# Interface edits in a minibinder against a Clostridiaceae SpoOB domain protein

The binder covered a helical surface of a SpoOB alpha-helical domain-containing protein from Clostridiaceae. Aromatic and aliphatic side chains made up most of this surface, with a few polar and charged groups among them. The 68-residue binder met it mainly through helices 1 and 4. All structures and outcomes described here were computed, and binding was never measured.

Target sequence: MENDKIIKWCINQSRRQRHDFMNYLQVIFGYLQINKPNEALNYIKKINNKMVMLSQIYNLESSYIALIIQDIISIIERCGLEWHIKSIISYISDEEITKNINKYFDTLEKIKNELMLIIKSDFKKQEIYITVYSIDNIQYILLTNTSNFDDSYLSELNNSKDLIHKYDYLDCKAVLIKVI

Starting binder sequence: MSEETAHDALKGLAFMFVKFFGPNGHEVDESDFDNLSEEELEDILEEFSEGDEDDEAALERLKKAIRN

The two are predicted to dock like this:
Amino acid sequence: MENDKIIKWCINQSRRQRHDFMNYLQVIFGYLQINKPNEALNYIKKINNKMVMLSQIYNLESSYIALIIQDIISIIERCGLEWHIKSIISYISDEEITKNINKYFDTLEKIKNELMLIIKSDFKKQEIYITVYSIDNIQYILLTNTSNFDDSYLSELNNSKDLIHKYDYLDCKAVLIKVI
Amino acid sequence: MSEETAHDALKGLAFMFVKFFGPNGHEVDESDFDNLSEEELEDILEEFSEGDEDDEAALERLKKAIRN
């Protein structure tokens, strides 16, 4: 039943968030154990700034899009990479997603598996900039290695029929993800 | 650790718990915690760890390290 899949997804998301939070506490404790309290405080401030930026997902109409964004950020964090949010914009409603929920779950799992491999191989030791946007009821998430990614390449990327499209030119890397 | 640094760390941690797990987290700003005492900040942290012995133990170690 579709509701059982949604409930399991929410439970799994909550477990991942709890594990990520406990990892933050372990880093803070590690700094305190080696008598570096100012570094611990700076780490707390860094995490809080990221949470404030991520809190934009609470303004979205779609709870499913919010969960997808959190899943992608969790993948980036598990790869050990820093992330930054440039913007979060979504016009997609939960009503549209609910009509095809099984399709979107299958699509999401395929995206997450492929994305893990791409981030580990192509973005190693880099920082990731996240731009979330919607065009014509299609929801995109753009990951770049620079805040200054040239928008002129987006029209070529948006025309791809692939769920994930990679770009790599002159040390500028991007991955465009079609999540809806 | 100075008392100012310890208070700032507790404030930051309490904000982190409320922002991440609180029912109105999206409406909360870190400055909302500026006037809370260390005891009030610790009460917030304890509320979010309740019901899990491992979390309670980890939080207690962390609070002791901050006050040290």

Each variant was made from the best design so far, the incumbent, and compared with it.

## F20Q

F20Q, in helix 1, increased predicted affinity, and the variant became the incumbent. The binder's Phe20 had lain against target Gln17, Phe21 and Met51. Glutamine kept the contacts with Phe21 and Met51, while binder Phe17 gained one with target Leu25. A flexible side chain may have fitted here more easily than a rigid ring, letting its neighbours settle against the target.

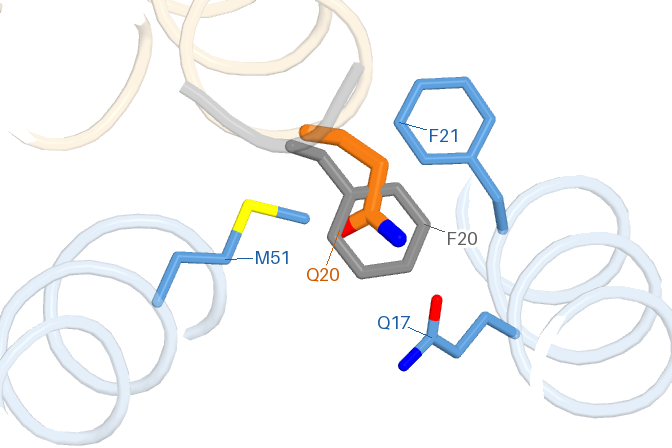
F20Q with target Gln17, Phe21 and Met51, showing the old side chain in gray, the new one in orange and the target residues in blue. Each close-up shows one of several predicted models, with close polar atoms joined by dashes; the text counts only contacts that most of the models share.

## M1A

Predicted affinity decreased with M1A, at the binder's N-terminus, so methionine stayed. Alanine still touched target Pro37, and binder Thr5 gained a hydrogen bond to target Asn38. The contacts did not explain the decrease, although a methyl group presumably covered less of the proline ring.

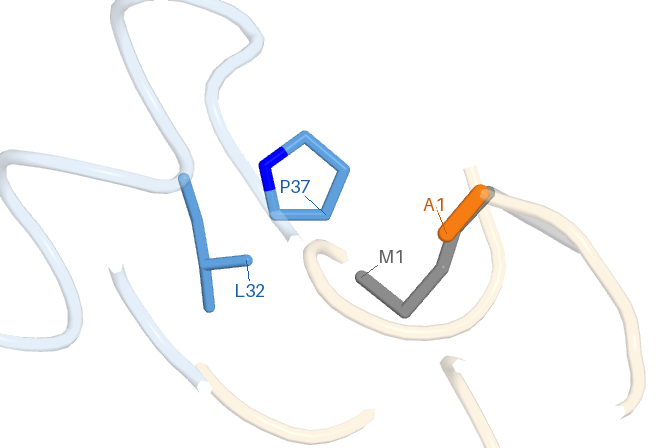
M1A beside target Leu32 and Pro37.

## D54F

The helix 4 edit D54F increased predicted affinity and was carried forward. Aspartate had only grazed target Met22, and phenylalanine only grazed target Leu25. The larger changes lay elsewhere: binder Met16 left target Met51 for Leu25, Ile28 and Asn48, binder Lys19 lost target Val52, and the salt bridge from binder Asp52 to target Arg18 disappeared. The benefit probably came from a shift in how the binder sat, since the new ring itself touched so little.

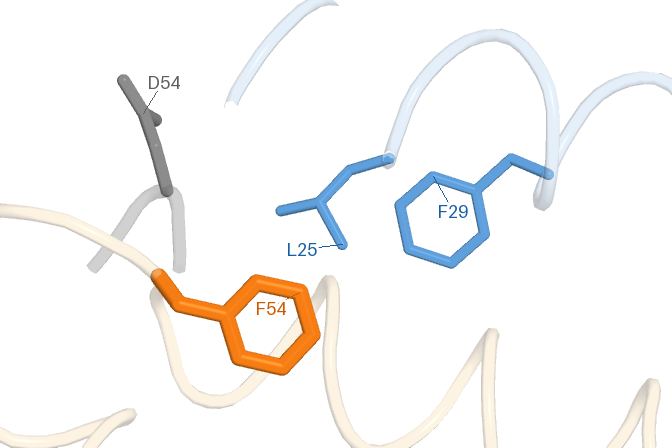
D54F near target Leu25 and Phe29, with the previous binder superposed on the new pose.

## F15S/K19I

Combining F15S and K19I in helix 1 decreased predicted affinity sharply, and neither was kept. The binder's Phe15 had covered target Asn48 and Val52, whereas serine offered only a hydrogen bond to Asn48. Isoleucine retained the lysine's contact with target Met51, and several other contacts shifted, with binder Met16 moving from target Leu25 back to Met51. Loss of nonpolar cover at position 15 was a plausible cause, but the two edits were not separated.

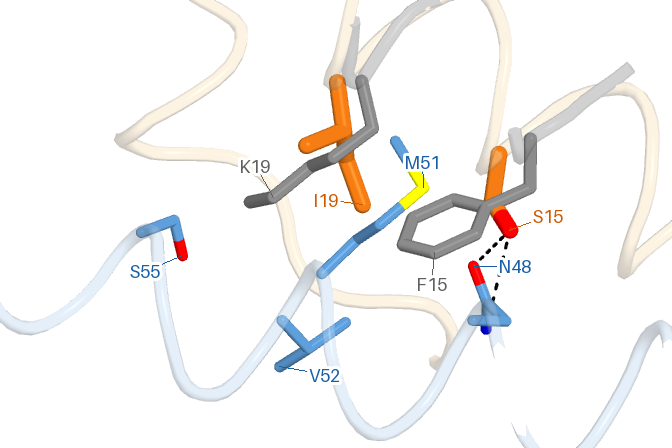
F15S/K19I with target Asn48, Met51, Val52 and Ser55.

## F15Q/H26M

A large decrease in predicted affinity followed F15Q/H26M, and the incumbent stood. Before the edits, binder Phe15 had rested on target Asn48 and Val52, and the binder's loop residue His26 on target Tyr58. The variant could not be placed reliably on the target, so its contacts were unknown. Losing either ring, or both, could have been responsible.

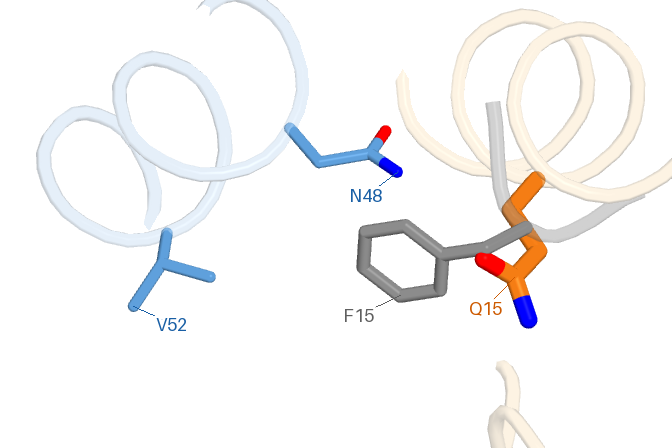
The F15Q edit opposite target Asn48 and Val52.

## A65W

A65W, near the end of helix 4, decreased predicted affinity and was dropped. Tryptophan kept the alanine's contact with target Leu32 and also reached Pro37, while binder Met16 lost target Asn48. The bulky indole may have gained its extra reach at the expense of the fit elsewhere.

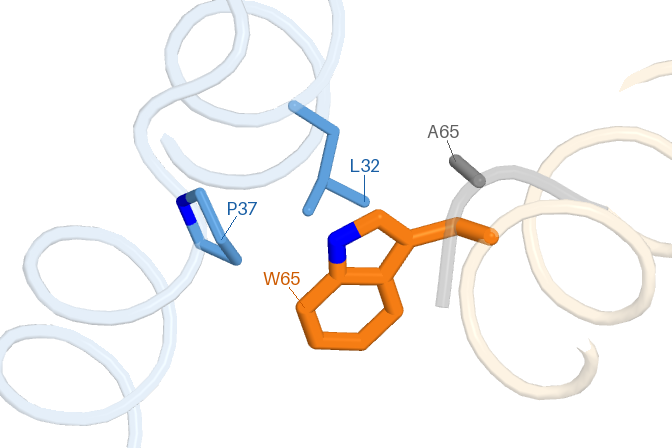
A65W next to target Leu32 and Pro37.

## E53A

Predicted affinity was essentially unchanged by E53A in helix 4, and glutamate remained. It had made only glancing contact with target Arg18 and Met22, and alanine just brushed Arg18. The negative charge apparently contributed little, despite the arginine nearby.

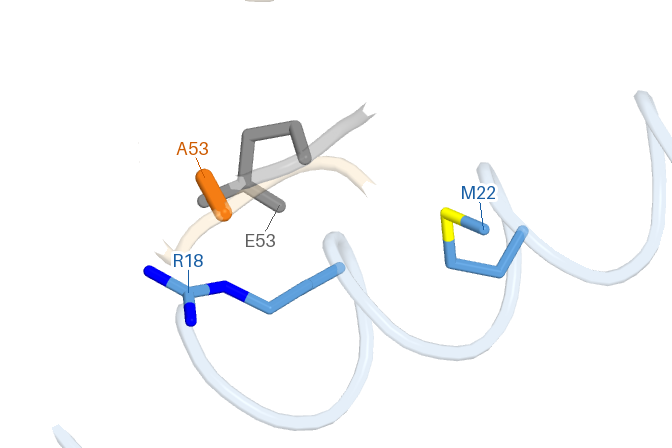
E53A with target Arg18 and Met22.

## G12Q/A65V

With G12Q/A65V, predicted affinity decreased steeply, and the pair was discarded. In helix 1, the backbone of binder Gly12 had formed a hydrogen bond with target Asn48, and in helix 4, binder Ala65 had touched target Leu32. No dependable binding arrangement emerged for the variant. Small residues let helices approach closely, so either enlargement might have obstructed the interface.

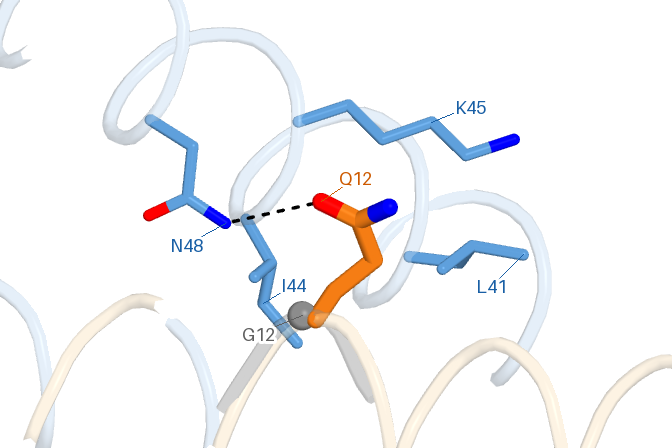
The G12Q edit among target Leu41, Ile44, Lys45 and Asn48.

## D8E/D55L

D8E/D55L produced an increase in predicted affinity, and both edits entered the incumbent. In helix 1, glutamate preserved the aspartate's contact with target Leu41. In helix 4, binder Asp55 had by then no stable partner, whereas leucine lay against target Phe21 and Met22. Binder Asp52 regained its salt bridge to target Arg18, binder Ala65 reached target Phe29, and binder Met16 exchanged target Leu25 for Tyr24. Replacing a charge with hydrocarbon beside nonpolar target residues offered a reasonable explanation, though neither edit was tested alone.

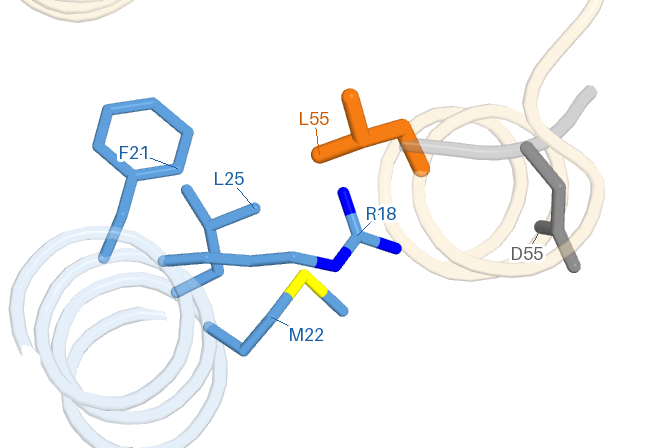
The D55L edit with target Arg18, Phe21, Met22 and Leu25, the previous binder being overlaid on the new pose.

## L13F

The helix 1 edit L13F decreased predicted affinity, so leucine was retained. It had contacted target Ile44, and phenylalanine extended further to Leu25, Ile28 and Phe29. Binder Ala58 also gained target Phe29, but binder Leu62 lost target Leu25 and Ile28. The ring appeared to compete for surface that helix 4 already covered.

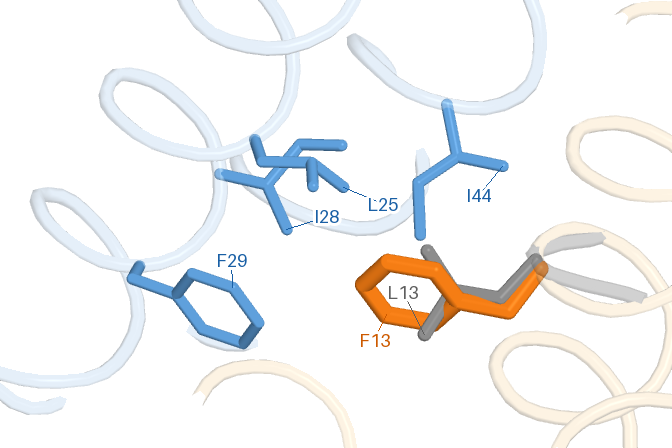
L13F facing target Leu25, Ile28, Phe29 and Ile44.

## R61K

R61K, in helix 4, made no appreciable difference to predicted affinity and was not adopted. Both side chains lay along target Phe29. Each has an aliphatic stem and a positive tip, which probably suited the aromatic ring about equally.

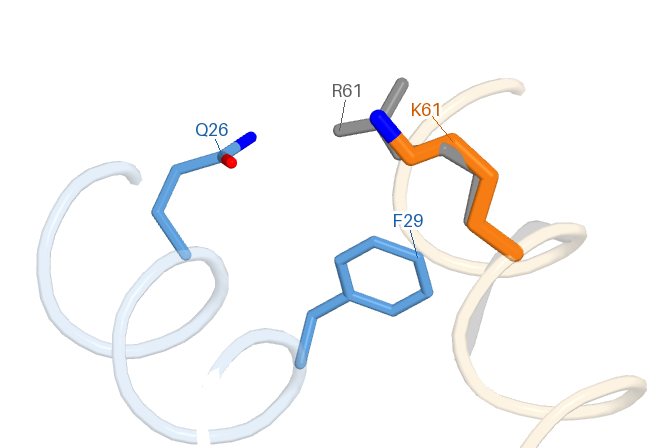
R61K beside target Gln26 and Phe29.

## K19L

Predicted affinity held level with K19L in helix 1, and the incumbent kept lysine. Leucine added target Asn48 and Val52 to the existing contact with Met51, while binder Met16 traded target Tyr24 for Ile44. The broader contact brought no evident benefit. This tolerance suggested that losing the charge was not the main problem in F15S/K19I, although isoleucine could behave differently from leucine.

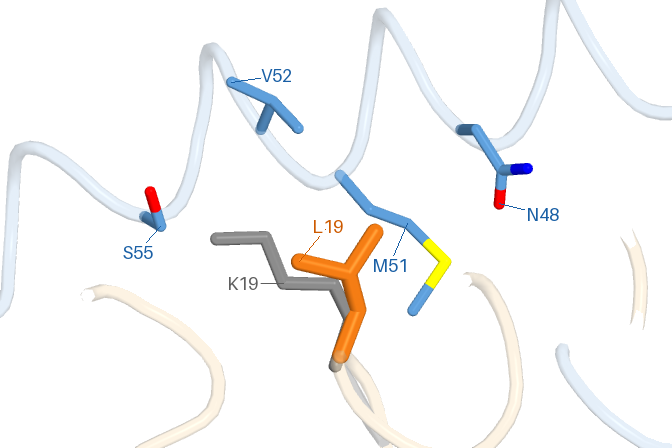
K19L with target Asn48, Met51, Val52 and Ser55.

## Q20M

Q20M left predicted affinity about where it was, and glutamine stayed in helix 1. Methionine kept the contact with target Phe21 and added Gln17, while binder Met16 moved from target Tyr24 to Ile44. Taken with F20Q, this suggested that a slender, flexible shape mattered more here than polarity.

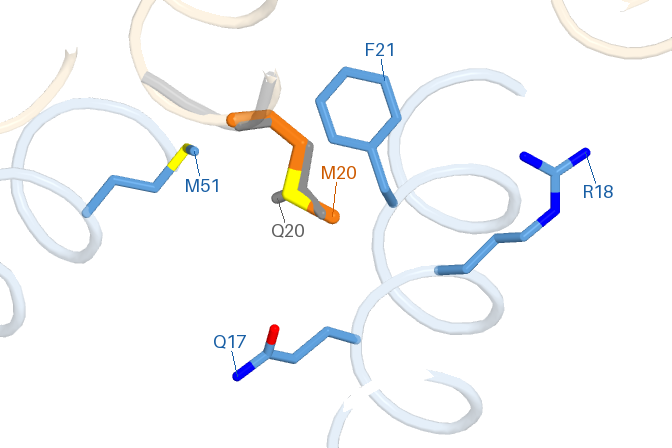
Q20M near target Gln17, Arg18, Phe21 and Met51.

## L62V

The helix 4 variant L62V roughly matched the incumbent in predicted affinity and did not replace it. Valine held on to target Leu25 and Phe29 but no longer reached Ile28. Binder Met16 lost target Tyr24, while binder Ala58 gained target Leu25 and binder Gln20 gained target Met51. These gains may have offset the shorter side chain.

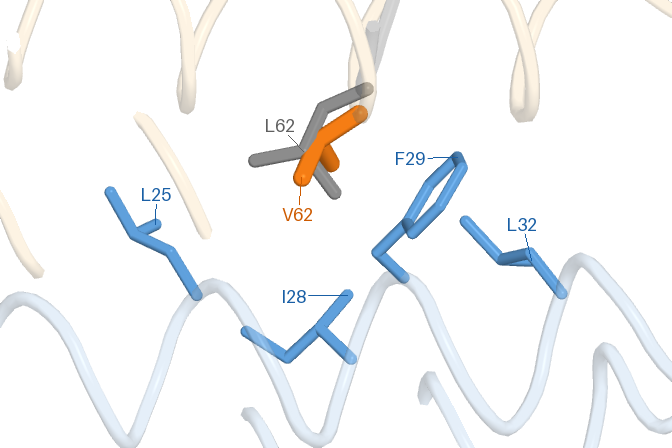
L62V opposite target Leu25, Ile28, Phe29 and Leu32.

## M1I

No clear change in predicted affinity accompanied M1I, which was not carried forward. Like methionine, the N-terminal isoleucine rested on target Pro37. Given the decrease with alanine, this position seemed to prefer some nonpolar bulk without requiring a particular shape.

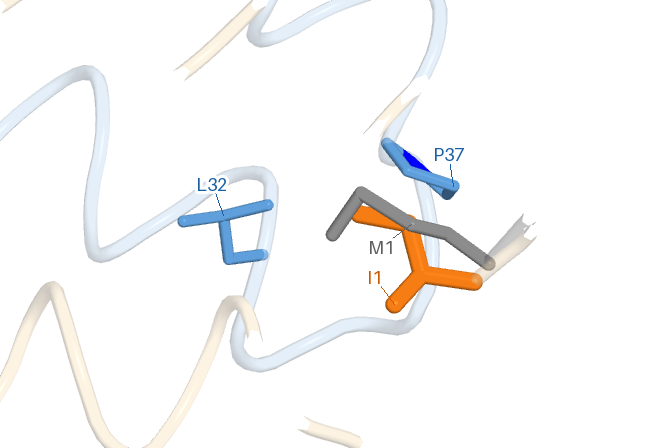
M1I with target Leu32 and Pro37.

## A9I

A9I, in helix 1, was neutral for predicted affinity, and alanine remained. Alanine had scarcely reached target Leu41 and Ile44, whereas isoleucine made full contact with both and with Pro37. There was evidently room for it, but the contacts did not explain why filling that room brought no gain.

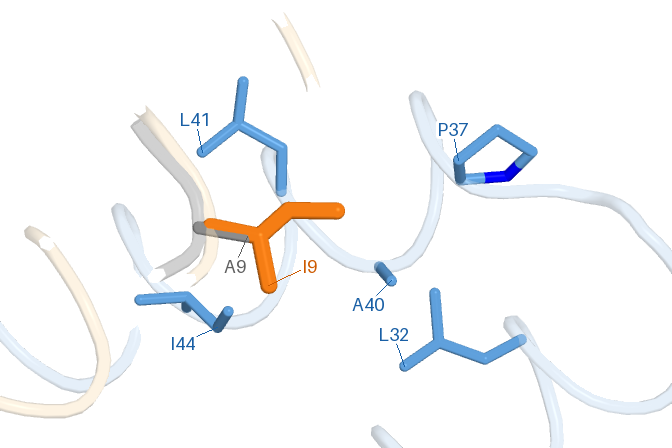
A9I among target Leu32, Pro37, Ala40, Leu41 and Ile44.

## E8M

Predicted affinity stayed much the same after E8M in helix 1, and the edit was set aside. Methionine lay against target Leu41, as glutamate and aspartate had before it. That contact probably relied on the carbon portion of the side chain, with little need for a charge.

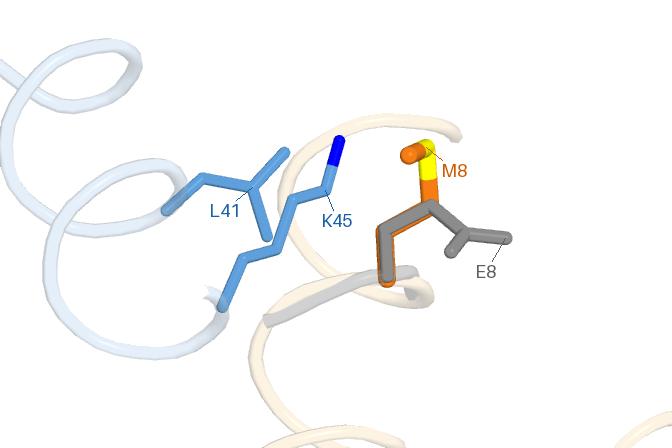
E8M next to target Leu41 and Lys45.

## F15M

F15M gave a predicted affinity similar to the incumbent's, and phenylalanine was kept in helix 1. Methionine maintained contact with target Asn48 but not Val52. Binder Lys19 gained hydrogen bonds to target Asn48, including its backbone, while binder Leu13 lost target Ile44. An aromatic ring therefore seemed dispensable when another large nonpolar side chain replaced it, perhaps helped by the new hydrogen bonds.

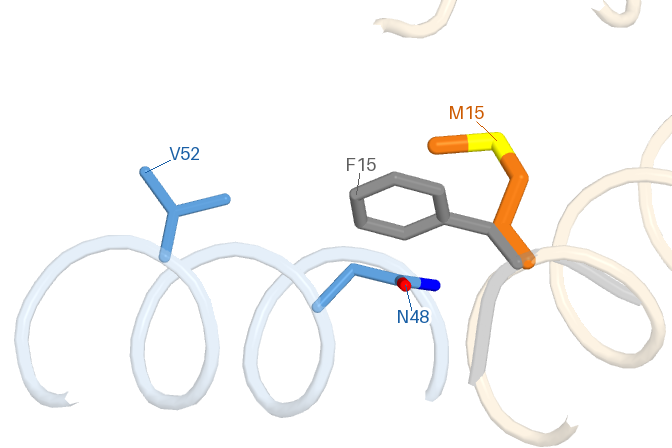
F15M beside target Asn48 and Val52.

## The final design and what the target favored

The best design carried D8E/F20Q/D54F/D55L. Its predicted affinity was far higher than that of the starting binder, and its interface was modelled with confidence.

Final binder sequence: MSEETAHEALKGLAFMFVKQFGPNGHEVDESDFDNLSEEELEDILEEFSEGDEFLEAALERLKKAIRN

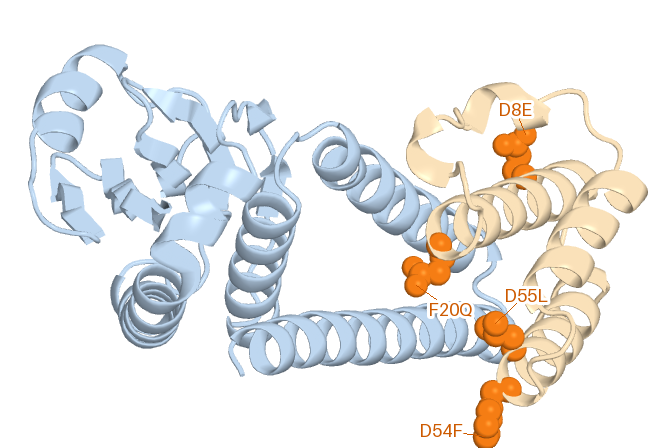
The whole final complex, with the target in pale blue, the binder in pale orange and the side chains changed by D8E/F20Q/D54F/D55L as orange spheres.

The predictions favored a closely fitted, mostly nonpolar face across helices 1 and 4. In helix 1, binder Met16 lay among target Phe21, Tyr24, Ile28 and Ile47, and binder Phe17, Gln20 and Phe21 gathered around the target's own Phe21. Binder Leu13 covered target Ile44, while binder Gly12 and Phe15 met target Asn48. In helix 4, binder Leu55 covered target Phe21 and Met22, and binder Arg61, Leu62 and Ala65 surrounded target Phe29. From the loops, binder Asp52 paired with target Arg18, and binder His26 touched target Tyr58.

On the binder, the predictions favored sizeable nonpolar side chains at positions 1 and 15, a flexible one at 20, and phenylalanine over aspartate at 54. Leucine at 55 was favored together with glutamate at 8. Arginine or lysine served at 61 and leucine or valine at 62, while added hydrophobicity at 8, 9, 19 or 53 brought no predicted gain. The changes to avoid were alanine at 1 and large rings at 13 or 65, even though those rings touched more of the target. Polar replacements at 15, loss of histidine at 26 and enlargement of Gly12 also warranted caution, although each was tested only alongside another edit.